# Shaping a minibinder to an Mrr-like N-terminal domain

A binder for this site has to cover a broad patch of nonpolar helical surface while accommodating the lysines, arginines and acidic residues around it. Burying the nonpolar side chains is generally favorable, but their charged neighbors need either water or a suitable partner. The target is a restriction system Mrr-like N-terminal domain-containing protein from Lactobacillales, and the sequence shown may be one domain of it.

Target sequence: MIDYKTLRQDKNGIPVRQMYYGIVLKVAIKEKESWTKPNLIDKLKKEVPLPPDLSTFKNPKSKHTIEYLHIDNAIHDLMFRGEAIKHSDRQHYVITDIGKKYIKKMVFILLSMVQSNHK

Starting binder, 65 residues: MSLTRNELRLLLAAIGLTKRNRREVEAFVDRSGDPSDEELAEEAREIAKGESPEAARERAALLEI

Predicted structure:
């Protein structure tokens, strides 16, 4: 579980799309086979819980909260710009081989950057 | 490194680098041709040395998953 206050936030106090890239992949890789988008988003909301004021925040004319849009946009970027996620059918998604390599690289680089600062 | 330019940009954003520092790391990758993960991590760390303590906390938080 991640404290949202440590993540870079938009003007409304909600984590920006870029903060969700790695979180989406790490949550998704824990799924055994494939997932639906609603299930993935529910798991992301548990991993990065927002207080009610933020988790319900939306633009008046939008049907979706800003939190949902940031997560949905991160999923879209990972699919179409990163090729890290693909559809397995109309409602389901899977991690690609590229996505699996991406997670390994991300974790390796993060560990190298953080641990060197402590040692 | 066998990442496309877009995959590299997404990776650098996912590790918490600022836009300016991402651009510098991308330039390093262009000069090096295909750096190893170790070379990329060392360069990213060198470029990030001037970042605030808040940026370091963002990176640590991302690792918690």
């Amino acid at each position: 579980m991640i404290d949202y206050k440590t993540l870079r936030q938009d003007k409304n106090g909600i984590p920006v799309r870029q903060m969700y890239y790695g979180i989406v992949l790490k949550v998704a890789i824990k799924e055994k086979e494939s997932w639906t988008k609603p299930n993935l988003i529910d798991k992301l909301k548990k991993e990065v819980p927002l207080p009610p004021d933020l988790s319900t925040f939306k633009n008046p004319k939008s049907k979706h909260t800003i939190e949902y849009l940031h997560i949905d946009n991160a999923i879209h970027d990972l699919m179409f710009r990163g090729e890290a996620i693909k559809h397995s059918d109309r409602q389901h998604y899977v991690i690609t081989d590229i996505g699996k390599k991406y997670i390994k690289k991300m974790v390796f680089i993060l560990l190298s950057m953080v641990q060197s600062n402590h040692k | 490194m066998s990442l496309t330019r877009n995959e590299l940009r997404l990776l650098l954003a996912a590790i918490g680098l600022t836009k300016r520092n991402r651009r510098e790391v991308e330039a390093f990758v262009d000069r090096s041709g295909d750096p190893s993960d170790e070379e990329l991590a060392e360069e990213a760390r060198e470029i990030a040395k001037g970042e605030s303590p808040e940026a370091a906390r963002e990176r640590a938080a991302l690792l918690e998953i």

All structures here are computed, and every change in binding is a prediction rather than a measurement.

The binder meets the target mainly through helices 1, 3 and 4 and its C-terminal residue. Each design adds substitutions to the best sequence so far, called the parent, and is compared with it. Target residues are labeled as such, and all others belong to the binder.

## Design 1: E7Q/I15V/E58A

In helix 1, E7 lies against target G82, close to the negative charge of target E83, and I15 contacts target M106, I109 and L110. E58 in helix 4 meets target L7 and R8. Modeling suggests that, with these substitutions, the binder gains a great deal of affinity.

Q7 hydrogen-bonds to the backbone of target G82, V15 keeps the isoleucine's partners, and A58 touches target T6. Relief of charge repulsion is a plausible contributor, although the substitutions are not tested separately. All three carry forward.

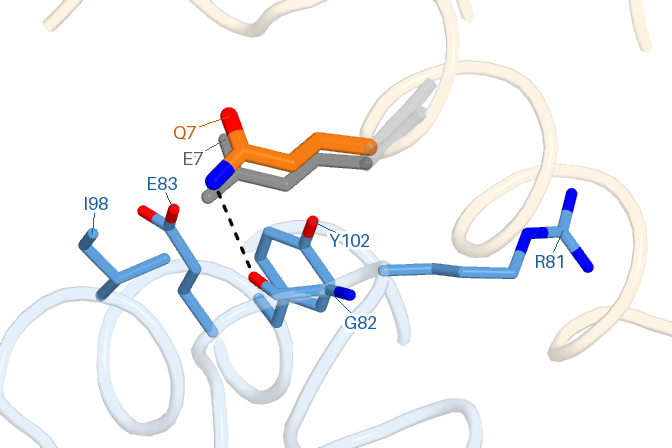
E7Q beside target G82, E83 and Y102, with the old side chain gray, the new one orange and target residues blue. Each close-up shows one of several predicted models, with close polar atoms joined by dashes; the text goes by what most predictions agree on, which may be fewer bonds.

## Design 2: L63I

Here L63I is examined, at a helix 4 position that rests on target L111 and V114. Predicted binding is diminished by it.

I63 keeps those neighbors and adds target L110, but I65 loses its backbone hydrogen bond to target K26. Isoleucine branches closer to the backbone than leucine, which may nudge the end of the helix. L63 stays.

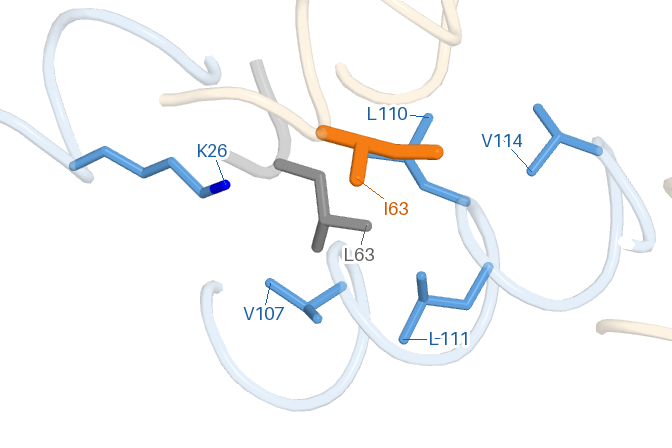
L63I among target K26, L110, L111 and V114.

## Design 3: A13V

A13 in helix 1 sits against target Y21. Modeled binding with A13V worsens.

Valine reaches target Q18 as well, while the distant backbone hydrogen bond from I65 to target K26 disappears. Its extra bulk may shift the binder, or its lower helix propensity may outweigh the added contact. A13 is kept.

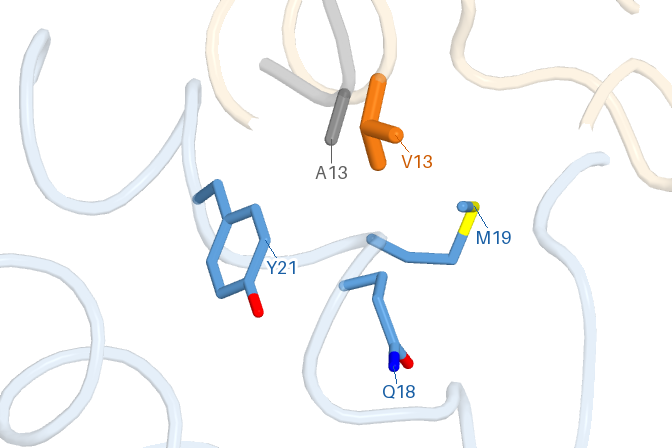
A13V next to target Q18, M19 and Y21.

## Design 4: L40A

L40 in helix 3 makes a nonpolar contact with target I109. Computed affinity following L40A turns out much lower.

The complex cannot be modeled reliably, so its contacts are unknown. Cutting leucine back to a methyl group may leave a cavity at the interface or within the binder. The parent stands.

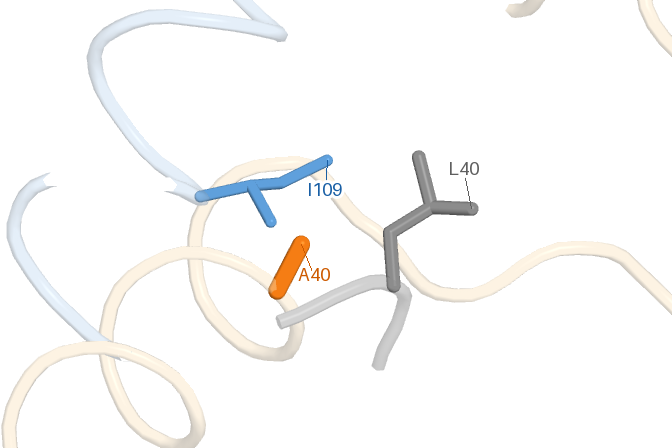
L40A near target I109, with the variant superimposed on the parent's pose.

## Design 5: L40V

The same leucine beside target I109 now becomes valine. For the L40V variant, predicted affinity relative to the parent stays about level.

V40 only grazes target I109, while L17 gains contact with target M113 and E38 with target F108. Taken with the alanine result, this suggests that the position needs some nonpolar bulk, though not leucine's full reach. The parent keeps L40.

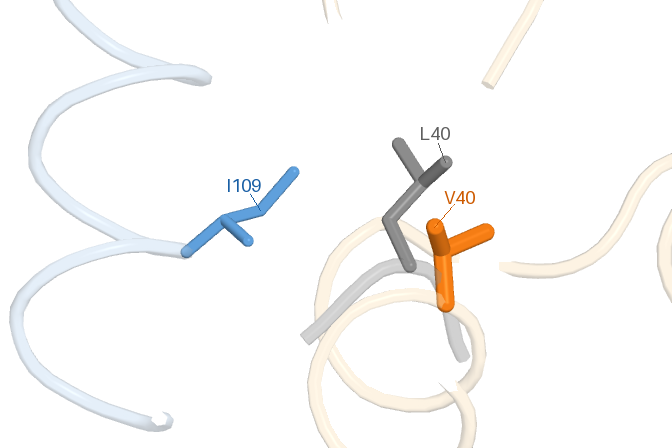
L40V beside target I109.

## Design 6: I65L

The C-terminal I65 contacts target I2, K26 and E47, with a backbone hydrogen bond to that lysine. Modeling suggests that, upon I65L, the binder gains affinity.

L65 trades target I2 for target I23, and its hydrogen bond moves to target K30. Since the two side chains are isomers, shape is the likely difference: leucine may nestle better between target I23 and the aliphatic stem of target K26. This design becomes the parent.

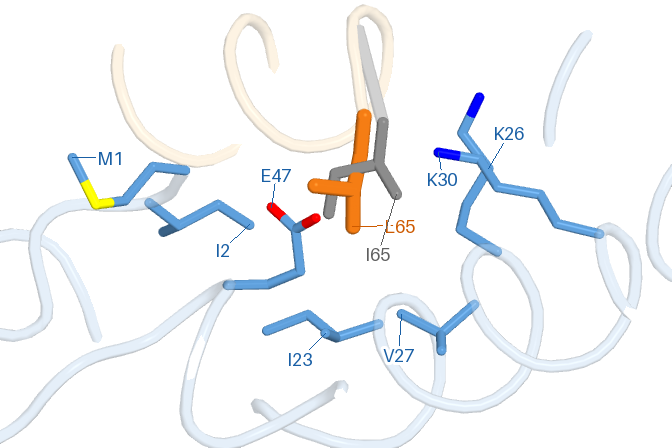
I65L among target I2, I23, K26, K30 and E47.

## Design 7: E38Y/E54N/L63S

Here three substitutions are examined together. In the parent, E38 touches target F108, E54 touches target T6, and L63 covers target L110, L111 and V114. Predicted binding is greatly diminished by the combination.

Y38 and N54 hardly reach their partners, and S63 retains only target V114. A small polar residue on this nonpolar patch is a likely cost, but the other substitutions may share the blame. None is kept.

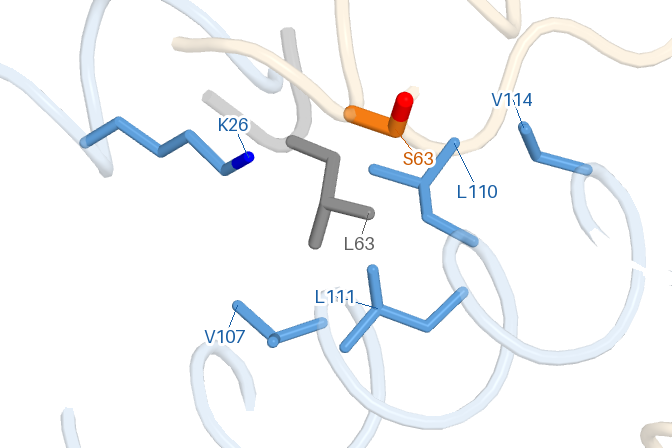
L63S facing target L110, L111 and V114.

## Design 8: L65K

L65 lies against target I23, K26 and E47. Computed binding with L65K worsens sharply.

K65 gives up these contacts and makes only a backbone hydrogen bond with target M1. No salt bridge to target E47 appears. Lost nonpolar packing, perhaps compounded by repulsion from target K26 and K30, would explain the result. L65 remains.

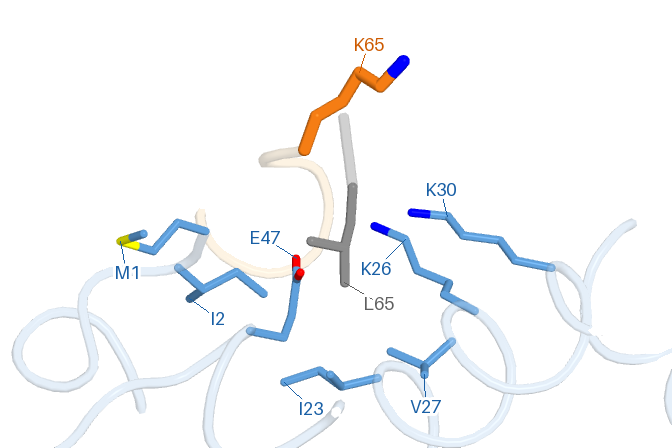
L65K with target M1, I23, K26, K30 and E47.

## Design 9: L11Y

L11 in helix 1 is surrounded by target Y102, K105, M106 and I109, and its backbone hydrogen-bonds to that tyrosine. Predicted affinity following L11Y turns out far lower.

Y11 turns toward target L25, G82 and A84, leaving target K105 and I109. It gains a hydrogen bond to the target G82 backbone but loses the one to target Y102. The ring is probably too bulky for leucine's place, and the parent is unchanged.

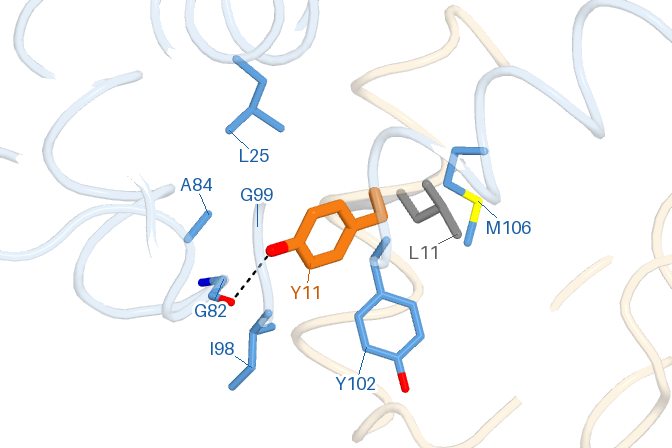
L11Y among target L25, G82, A84, Y102 and M106.

## Design 10: L3V/A41L/R59M

L3 in the N-terminal loop touches target Y102, A41 in helix 3 meets target F108 and I109, and R59 in helix 4 spans target L110 and M113. For this variant, modeled affinity relative to the parent falls steeply.

V3 makes little contact, L41 adds target K105, and M59 loses target M113. L11 and V15 also each lose a partner, so the larger residue at 41 may wedge the surfaces apart, though its effect is not isolated. All three are dropped.

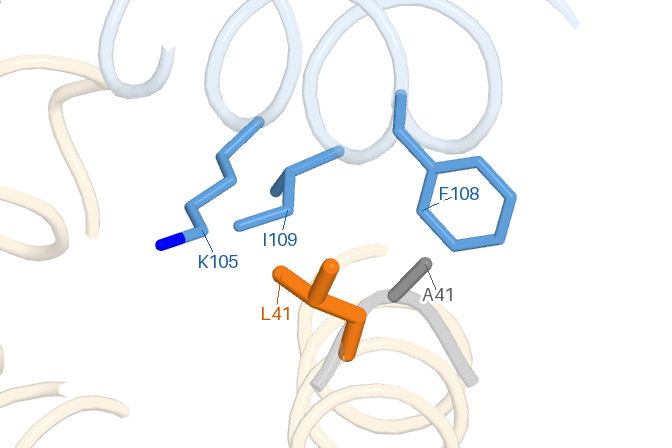
A41L beside target K105, F108 and I109, with the parent superimposed on the new pose.

## Design 11: Q7E/A55F/L65I

Q7 hydrogen-bonds to the target G82 backbone, A55 in helix 4 brushes target T6, and L65 contacts target I23, K26 and E47. Modeling suggests that, with these substitutions, the binder loses much of its affinity.

E7 forfeits that hydrogen bond and again places a negative charge near target E83. F55 reaches target R8, and I65 lacks the backbone bond to target K30. The two reversions plausibly undo earlier gains, leaving the phenylalanine's own effect unknown. The parent stands.

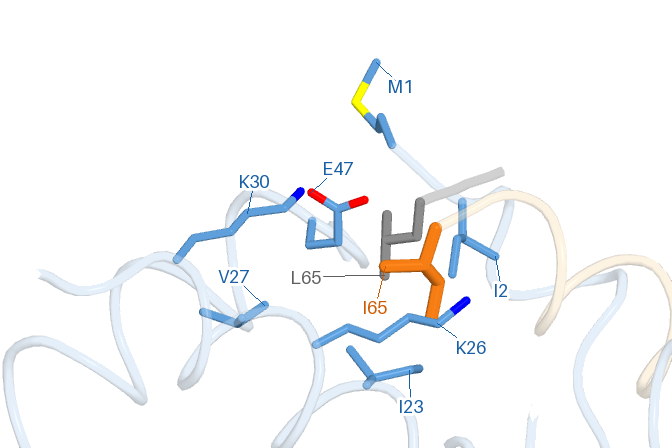
L65I among target I2, I23, K26, K30 and E47.

## Design 12: L11F

Here L11F is examined, replacing the leucine enclosed by target Y102, K105, M106 and I109. Expected binding is strongly diminished by it.

F11 keeps the same neighbors but loses the backbone hydrogen bond to target Y102. Both aromatic substitutions break that bond, which points to ring size and shape more than to tyrosine's hydroxyl. L11 is retained.

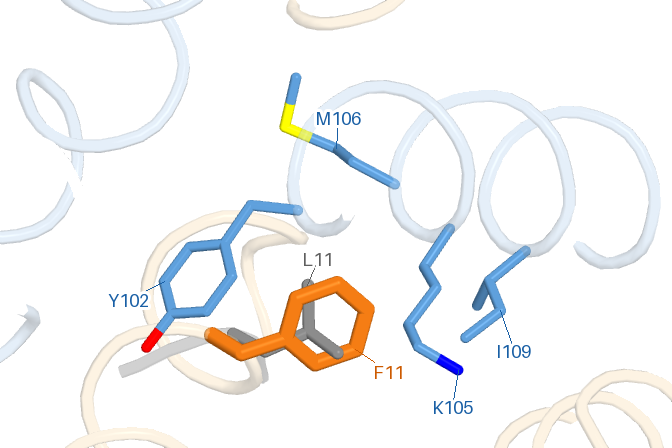
L11F among target Y102, K105, M106 and I109.

## Design 13: E43K

E43 in helix 3 has no lasting contact with the target. Predicted binding with E43K improves.

K43 has none either, although N6 now touches target R81 and R45 reaches target S116. Direct contacts do not explain the gain; the charge reversal might act through interactions within the binder. E43K joins the parent.

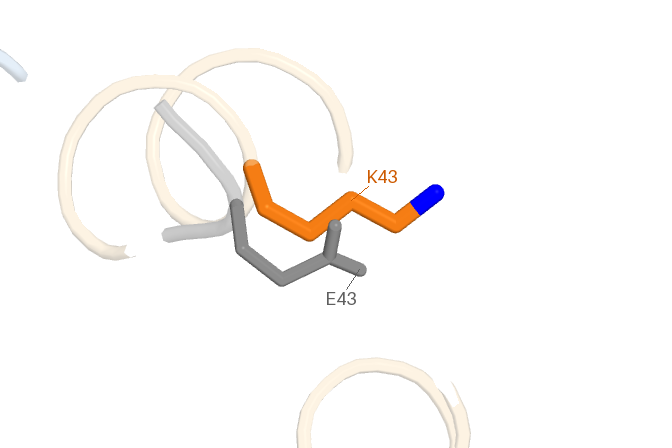
E43K, with no target residue near enough to be drawn.

## Design 14: R59F

R59 stretches across target L110 and M113. Computed affinity following R59F turns out much lower.

F59 keeps target L110 but leaves target M113 for target M19 and I23, while nearby L62 loses target G22 and L110. The rigid ring may disturb packing that arginine's flexible chain permits. R59 stays.

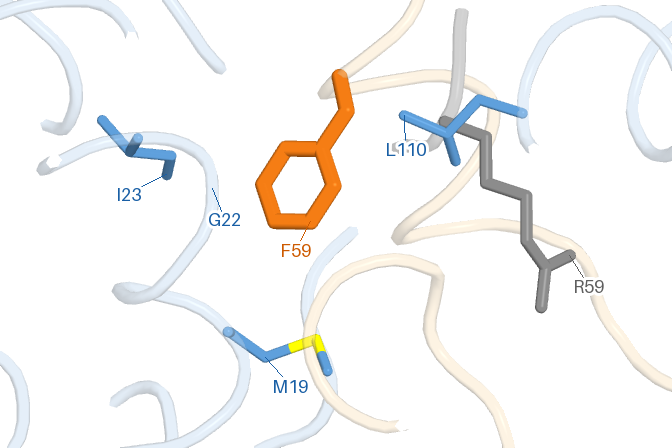
R59F with target M19, G22, I23 and L110, the parent superimposed on the new pose.

## Design 15: L10W/V15A/D37K

L10 in helix 1 contacts target Y21, D77 and R81, and V15 contacts target M106, I109, L110 and M113. D37 in helix 3 forms a salt bridge with target K105. For this variant, predicted affinity relative to the parent falls.

W10 spreads onto target L78, G82 and Y102, while Q7 loses its hydrogen bond to target G82. A15 scarcely reaches the target, and K37 loses the salt bridge. Any of these losses could outweigh tryptophan's added surface. None of the substitutions carries forward.

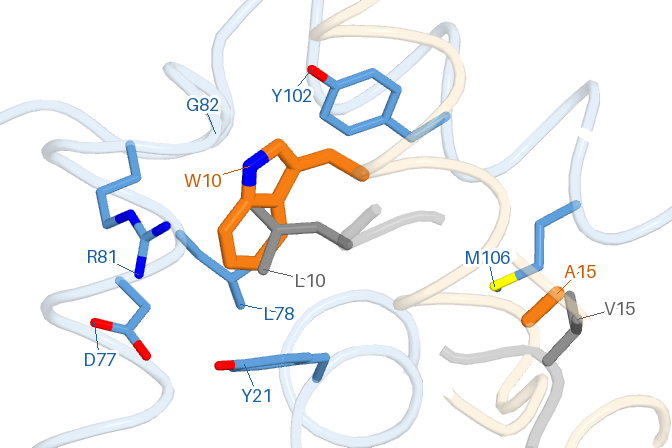
L10W and V15A with target Y21, D77, R81, G82, Y102 and M106.

## Design 16: N6S/E54F/R57Q

N6 in helix 1 rests on target R81. In helix 4, E54 contacts target T6, which R57 only skims. Modeling suggests that, with these substitutions, the binder roughly retains its affinity.

S6 largely withdraws from target R81, while F54 and Q57 both touch target T6. These positions may be tolerant, or small gains and losses may cancel. The parent is kept.

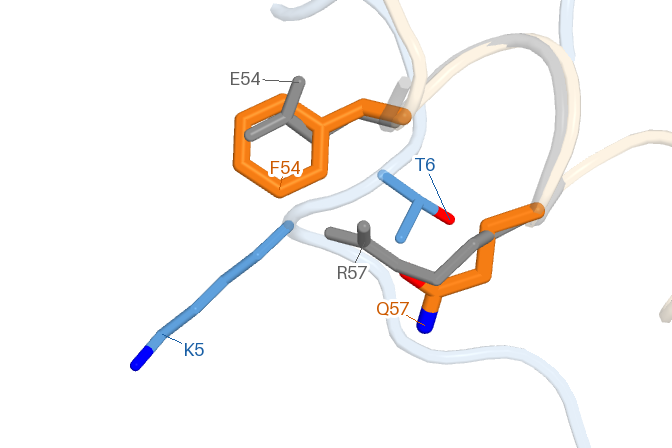
E54F and R57Q beside target K5 and T6.

## The resulting binder: E7Q/I15V/E43K/E58A/I65L

Design 13 is the best overall. It is predicted to bind far better than the starting binder, and its interface is modeled with confidence.

Final sequence: MSLTRNQLRLLLAAVGLTKRNRREVEAFVDRSGDPSDEELAEKAREIAKGESPEAARARAALLEL

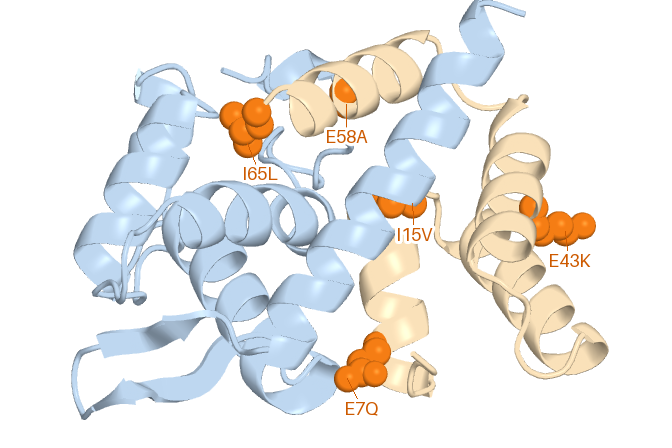
The final complex, with the target pale blue, the binder pale orange and the side chains of E7Q/I15V/E43K/E58A/I65L as orange spheres.

## What this target wants from a binder

The predictions favor closely fitted aliphatic side chains along the target helix from Y102 to V114: leucine at binder positions 11 and 63, and leucine or valine at 40. V15, A41 and the flexible R59 complete this surface. L10 and a small A13 cover target Y21, and leucine is the preferred residue of those tried at 65, beside target I23 and K26.

Among polar positions, the favored design has neutral Q7 bonding to the target G82 backbone and acidic D37 paired with target K105, although both positions are varied only alongside others. Lysine is favored over glutamate at 43 despite making no steady target contact.

The models argue against aromatic rings at 11, phenylalanine at 59, β-branching at 13 or 63, alanine at 40 and lysine at 65. Less directly, they discourage an acid at 7 and serine at 63. A side chain that touches more of the target is often predicted to bind less well, so each substitution should also be judged by the packing and hydrogen bonds it leaves intact.